# Editing a minibinder against a TlpA family reductase

The target is a TlpA family protein disulfide reductase from Aquimarina.

Target sequence: MRFVILFLLGNLIISCSPPPTEFNEASLQDIFVDLKGNEITFESVLKKHKGKVVFIDIWASWCKDCIVGMPKVNELQKTYPSVQFVFLTVDHEQTKWRKGIEKFQIGYGDHYLIKKGWKKSPFCDFLDVGWIPRYIIINPSGKIDLFKATKATDKNIVKHLDILQ

Starting minibinder, 63 residues: QESPEEIFERVAEEIRENPDDPSETYQIIEDAEDNGLSAEDVDALYSLAEDLIEAYNEEEEEQ

Folding the sequences together gives this model.
């Protein structure tokens, strides 16, 4: 009886693992496209912002939930002016992406298109992006602080940003 | 074996049934690419899907 209980608890613990805190090499080498059409790796984006908290918003111009959440993201930008915001679109067409930034008032910061798109991106694959919008917080050393939020109103966003200030 | 036209119809139908959650639509397109659909047809599928989703969103806003 005691051995069986310990075995069952052990199996439950082994089947549940914490989210990763480090990006894998494939995600770091994923190619993003900036608003001028230049290609850059995700690793280069992280290096550009080393020493800052980075807030990532994965969105698309066709994504109604992403757009509905954008006023809250813009509020977070005002509340946390030292945080670097990085907006990553999974839009396939660059023209829809650029029009969407203006039309939907996507926030100030870095804007990139994920070149391989949602389902082929090693970055999206590593993060297990099954839903957008997706929010991630990266600490000043480039480690993942908040792996997953899917609502801009998620209390964990403010909780983690407050701690990292 | 699905023809490109059949895949286009499946994408259009999936969007019509689930305009708020296109995750399955994007999976259909990825599977088609993995099964040998040309890059040109894959690009056309993504463009179709995004146009249809935008059209459904605009129609909903007008209601």

Every structure and binding effect described here is computed, and however reasonable it seems, none has been measured.

## Along binder helix 3

What happens when the binder changes from L to Q at position 52, in helix 3? Predicted affinity decreases. Neither this mutant nor its parent, the starting design, can be placed reliably on the target, so contacts offer no explanation. Trading a hydrophobic side chain for a polar one may unsettle the binder's own fold.

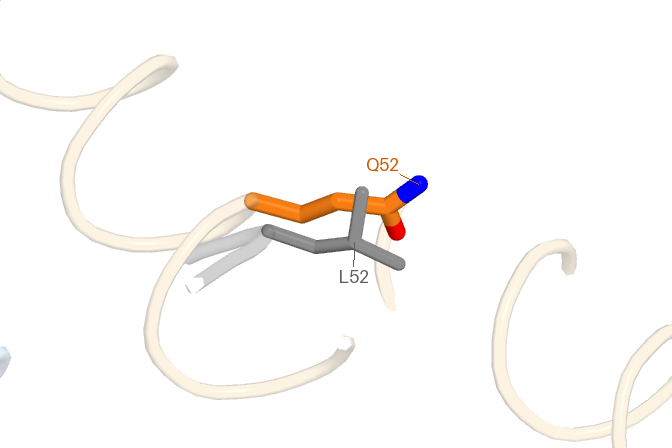
L to Q at position 52, with no target residue near enough to draw; close-ups show the old side chain in gray, the new one in orange and target residues in blue. Only one of the repeated predictions is pictured each time, with dashes for its possible hydrogen bonds; some don't hold up in repeat predictions, and the text doesn't count them.

How does D to S at position 43, earlier in the same helix, fare? The mutant is predicted to bind more weakly. The edit removes one negative charge from a very acidic binder, but the binding position stays uncertain, and the parent is kept.

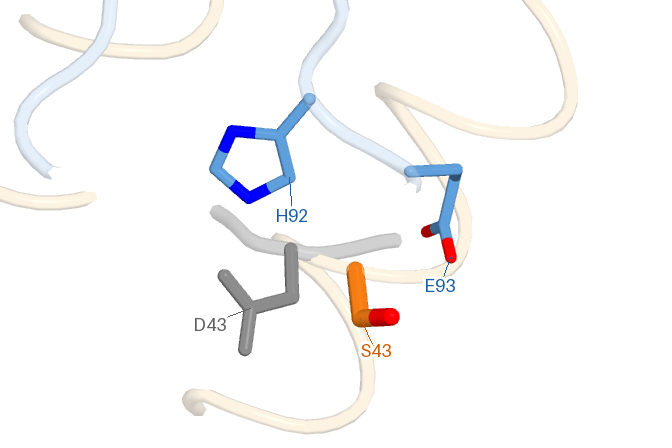
D to S at position 43, with target H92 and E93.

What about N to Y at position 57, toward the far end of helix 3? This edit is expected to hurt. An aromatic ring offers more surface to bury than a small amide, yet no dependable complex emerges to show where it would go.

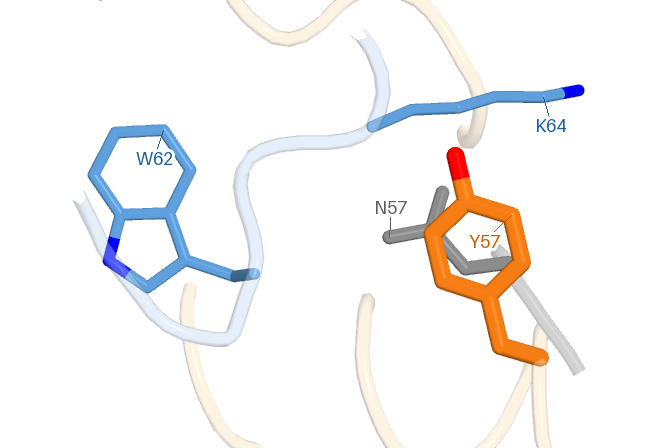
N to Y at position 57, with target W62 and K64.

Does S to T at position 47 make a difference? Predicted affinity is essentially unchanged. Threonine keeps the hydroxyl and adds a methyl group to helix 3. The docking remains unresolved, and the edit is not adopted.

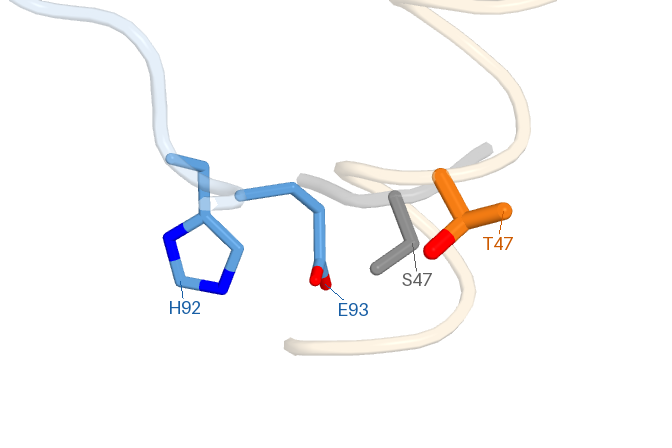
S to T at position 47, with target H92 and E93.

## Across binder helices 2 and 3

What does Q to E at position 27, in helix 2, do? The mutant is predicted to bind about as well as the parent. The side chain keeps its shape and gains a negative charge, but there is still no trustworthy interface in which to judge it.

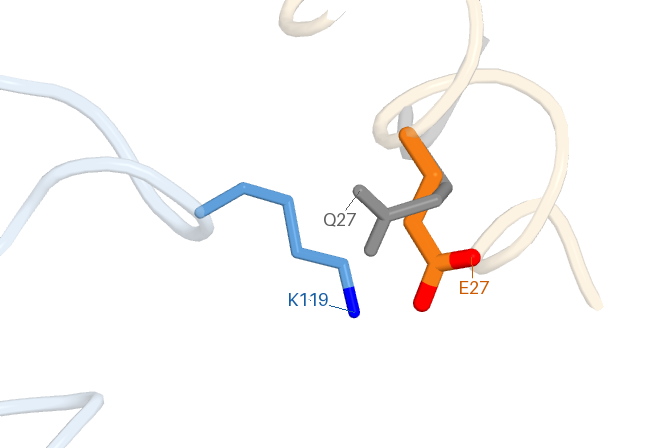
Q to E at position 27, with target K119.

How do two edits in helix 3 fare together, D to Y at position 43 and D to Q at position 51? The mutant underperforms in silico. Two acids give way to neutral side chains without settling the binder on the target, and the loss cannot be assigned to either edit.

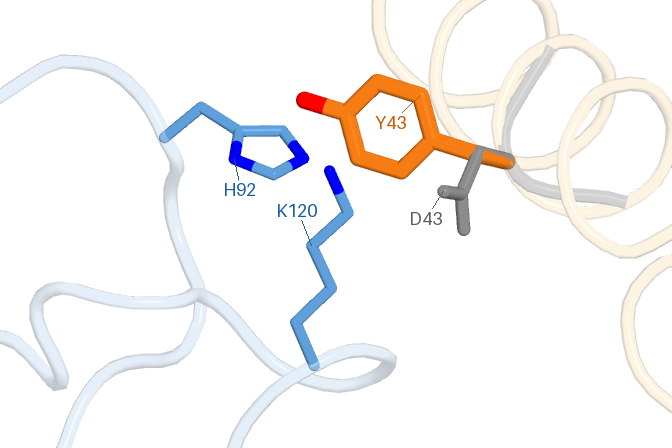
D to Y at position 43, with the old binder laid onto the new pose and target H92 and K120 drawn.

What follows from E to W at position 33, in helix 2? Predicted affinity falls. A flexible acid becomes a bulky ring system, and with both complexes uncertain, no particular contact can be blamed.

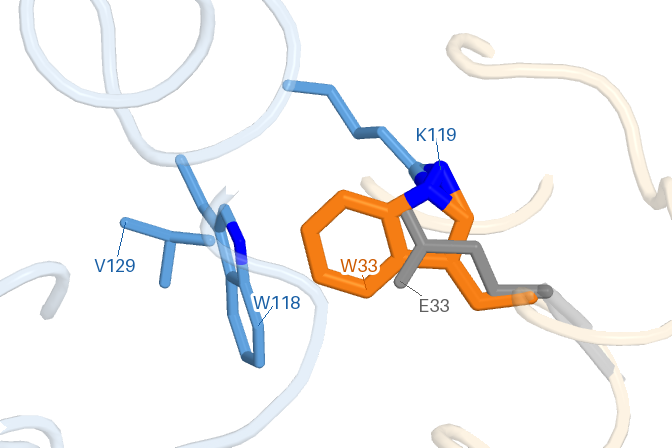
E to W at position 33, with the old binder laid onto the new pose and target W118, K119 and V129 drawn.

What if each helix takes one edit, E to M at position 30 and E to D at position 50? The pair is expected to hurt. The first makes a spot on helix 2 hydrophobic, while the second shortens an acid on helix 3. The binder's placement is still doubtful, and the two effects cannot be separated.

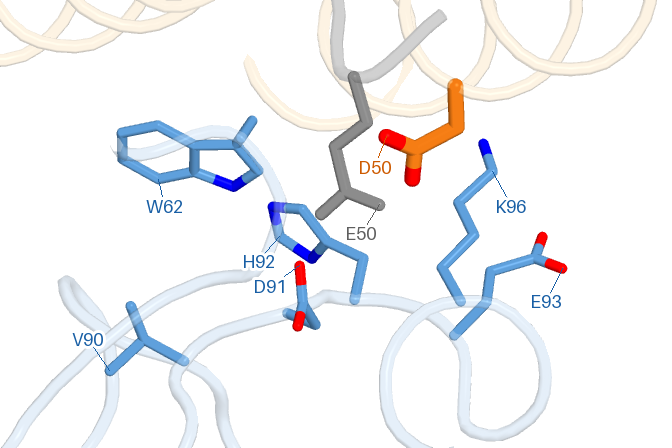
E to D at position 50, with target W62, D91, H92, E93 and K96 among the residues drawn.

And E to R at position 30, combined with D to G at position 51? This mutant is predicted to bind worse, again without a well-defined complex. Arginine reverses a charge, and glycine tends to destabilize a helix, so either could be responsible.

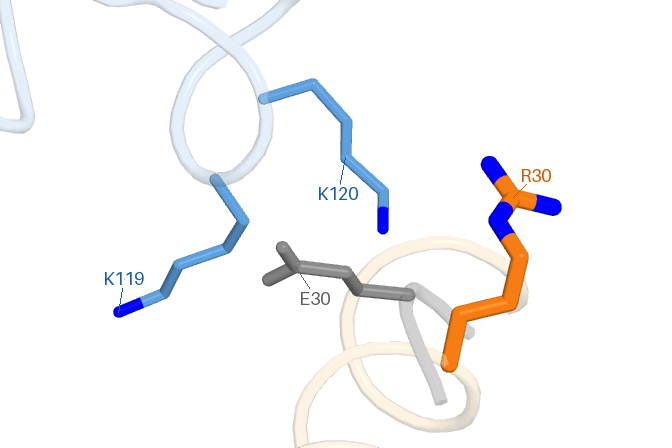
E to R at position 30, with target K119 and K120.

How does E to L at position 33 compare with the parent? It underperforms in silico, with the docking still unclear. Leucine is smaller than tryptophan and well suited to a helix, so the two results together hint that this position prefers its polar, charged side chain. The starting design remains the parent.

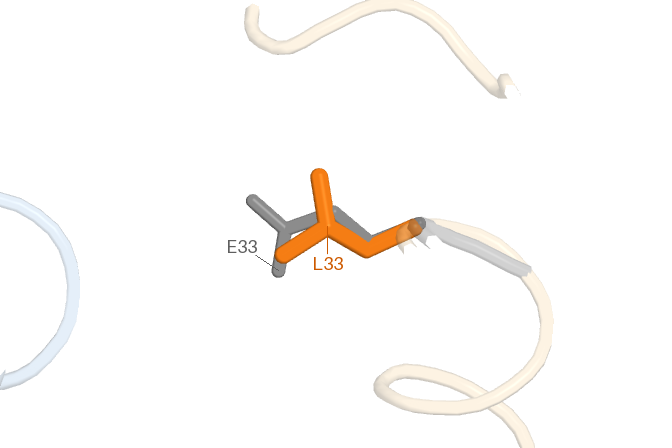
E to L at position 33, with the old binder laid onto the new pose and no target residue near enough to draw.

What comes of pairing E to A at position 30 with D to S at position 43? Predicted affinity increases greatly, and the mutant becomes the new parent. For the first time, the binder takes up a well-defined position on the target. Its A30, in helix 2, rests against target K120, while its S43, in helix 3, just grazes target H92.

A small nonpolar side chain may let helix 2 lie close to the hydrocarbon stem of that lysine, which the longer E, M and R might not allow. That is an inference, since position 30 never changes alone. The serine edit by itself is expected to hurt, so the gain seems to need the alanine, but whether it also needs the serine is untested.

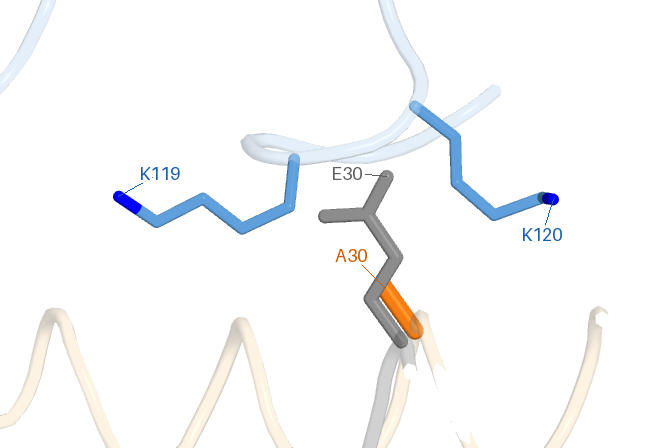
E to A at position 30, with target K119 and K120.

## Near target K64, W118 and W131

Does E to D at position 60, near the end of helix 3, matter? Predicted affinity holds about steady. Binder E60 forms a salt bridge with target K64, and the shorter D60 does too, which suggests that either acid can reach this lysine. Binder E50 also gains a contact with target K96, to no evident benefit, and the parent stays.

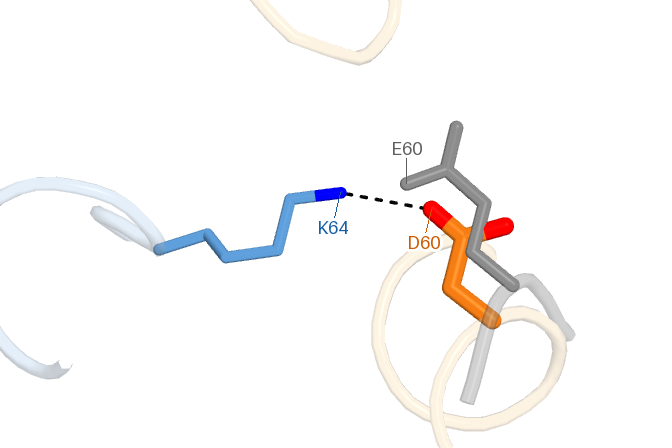
E to D at position 60, with target K64.

What about the reverse swap, D to E at position 20, in the loop before helix 2? The mutant is predicted to bind more tightly, and the edit is carried forward. Both the old and the new side chain only brush target W131, so the contacts do not account for the gain. The extra methylene may alter the loop's shape or give its charge more freedom.

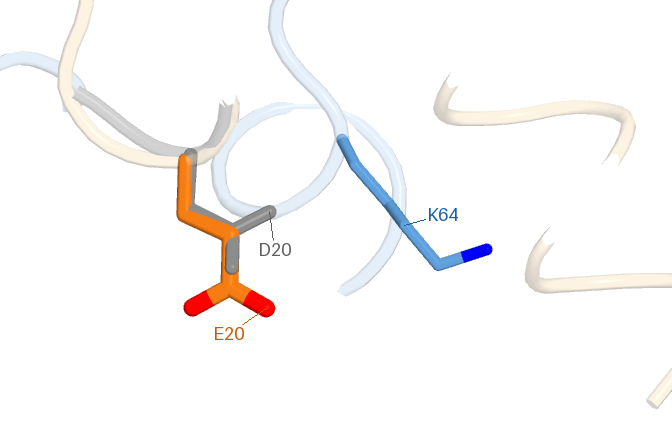
D to E at position 20, with target K64.

What does S to P at position 23, early in helix 2, do? Predicted affinity drops sharply. In the parent, binder S23 lies against target W118 and forms a hydrogen bond with target K119, whereas the mutant can no longer be docked with any certainty. Proline has neither a hydroxyl nor a backbone NH, and it would directly follow binder P22. Lost hydrogen bonding, a distorted helix start or both could explain the result, and the serine is retained.

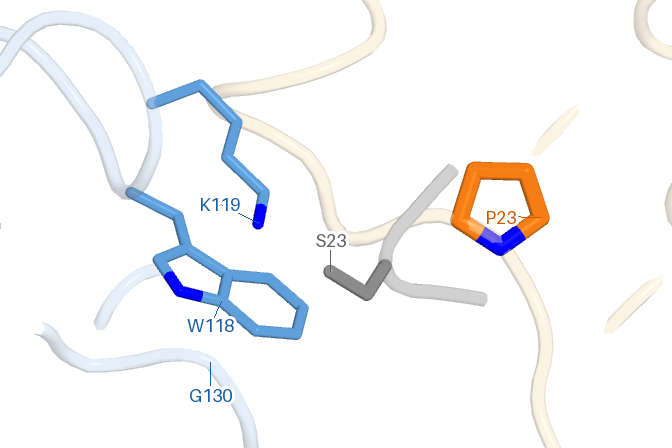
S to P at position 23, with the mutant laid onto the parent's pose and target W118, K119 and G130 drawn.

How does the binder respond to E to A at position 61, at the end of helix 3? It is predicted to bind better, and this mutant becomes the parent. Glutamate and alanine alike make only glancing contact with target K64, so no salt bridge is given up.

The contact changes lie elsewhere. Binder Q27 now leans on target K119, and binder E50 no longer sits close to the like charge of target E93. Meanwhile, binder D21 leaves target W131, and binder S47 loses a hydrogen bond to E93. Alanine may steady the acid-rich end of the helix and allow a small shift that eases repulsion at the interface.

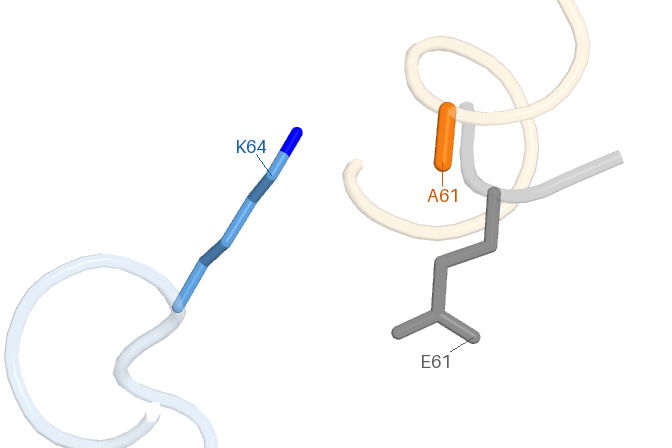
E to A at position 61, with target K64.

## Around target K119 and E93

What does Q to E at position 27 do in this parent? The edit is expected to hurt. The glutamine's packing against target K119 becomes a salt bridge, and two contacts return: binder D21 with target W131, and binder S47 with target E93. These apparent gains do not explain the loss. Possibly an exposed salt bridge repays too little of the cost of another acid on an acidic helix, a cost that could go unnoticed in the poorly docked starting design. Q27 stays.

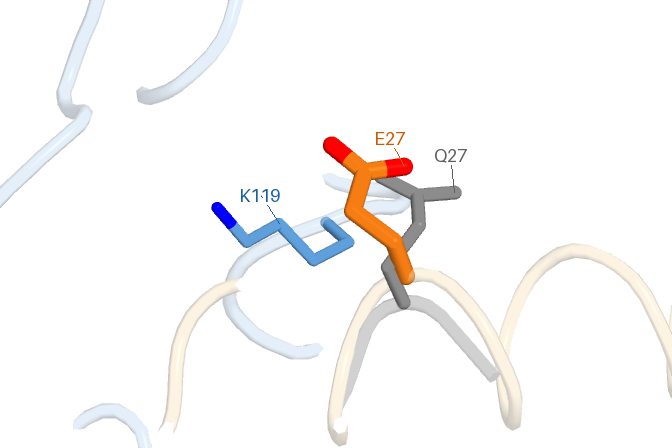
Q to E at position 27, with target K119.

What is the effect of T to M at position 25, also in helix 2? The mutant performs on a par with the parent in silico. Neither side chain makes lasting contact with the target, so the larger hydrophobic group presumably adds nothing to the interface. Binder N57 gains contact with target K64 while binder E54 loses contact with target W62, and the edit is not kept.

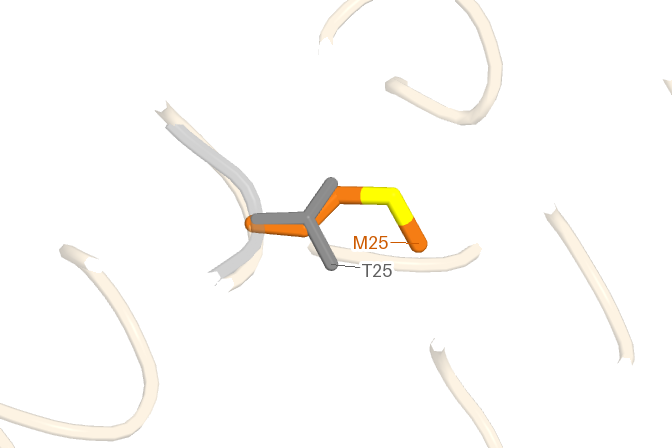
T to M at position 25, with no target residue near enough to draw.

How does S to T at position 47 fare in this setting? The mutant is predicted to bind more weakly. Binder S47 has no persistent partner on the target, whereas T47 forms a hydrogen bond with target E93, and binder D21 again meets target W131. The same two contacts return when position 27 becomes glutamate, so they may mark a less favorable seating of the binder. Such a shift would matter only once the binder is seated, which fits this edit's neutral result in the starting design.

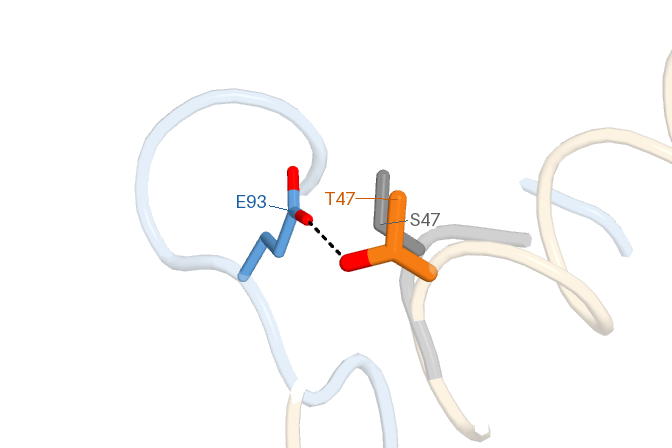
S to T at position 47, with target E93.

## The interface as a whole

The best design carries four edits: D to E at position 20, E to A at position 30, D to S at position 43 and E to A at position 61. It is predicted to bind far better than the starting design, and its interface is modelled with confidence.

Final sequence: QESPEEIFERVAEEIRENPEDPSETYQIIADAEDNGLSAEDVSALYSLAEDLIEAYNEEEAEQ

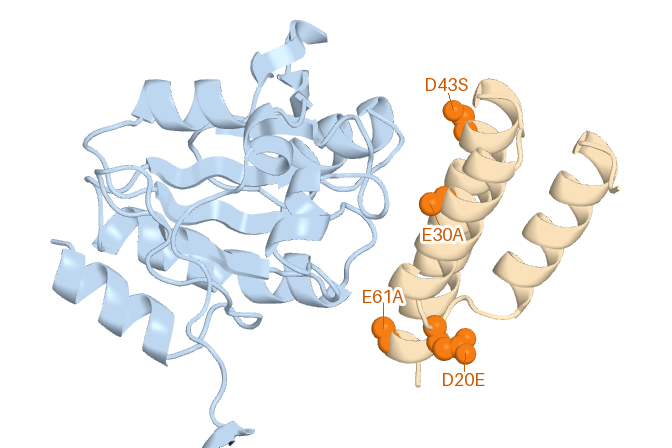
The final complex, with the target in pale blue, the binder in pale orange and side chains that differ from the start as orange spheres.

The predictions favor a binder that surrounds target W62 using both helices. Binder P22, Y26, E50, I53 and E54 lie against this tryptophan, Y26 also forms a hydrogen bond with it, and N57 forms one with its backbone. Rings and aliphatic surface with nearby polar groups appear to suit this spot, although most of these positions are never varied.

Along target W118, K119 and K120, the predictions favor a small hydrogen-bonding serine at binder position 23, neutral glutamine at 27 and alanine at 30, the last adopted together with serine at 43. Binder Y26 reaches both W118 and K119, E33 lies against K120, and D34 forms a salt bridge with K120. On helix 3, binder Y46 meets target H92, E50 forms a hydrogen bond with the H92 backbone despite sitting near the acidic target D91, and D51 pairs with target K96. At the edges, glutamate at binder position 20 and alanine at 61 are preferred, and either acid serves at 60.

Above all, the predictions argue against proline at binder position 23. They also disfavor glutamate at 27, threonine at 47 and, on weaker evidence from uncertain complexes, hydrophobic residues at 33, glutamine at 52 and tyrosine at 57. Here, an added salt bridge or hydrogen bond does not by itself bring higher predicted affinity.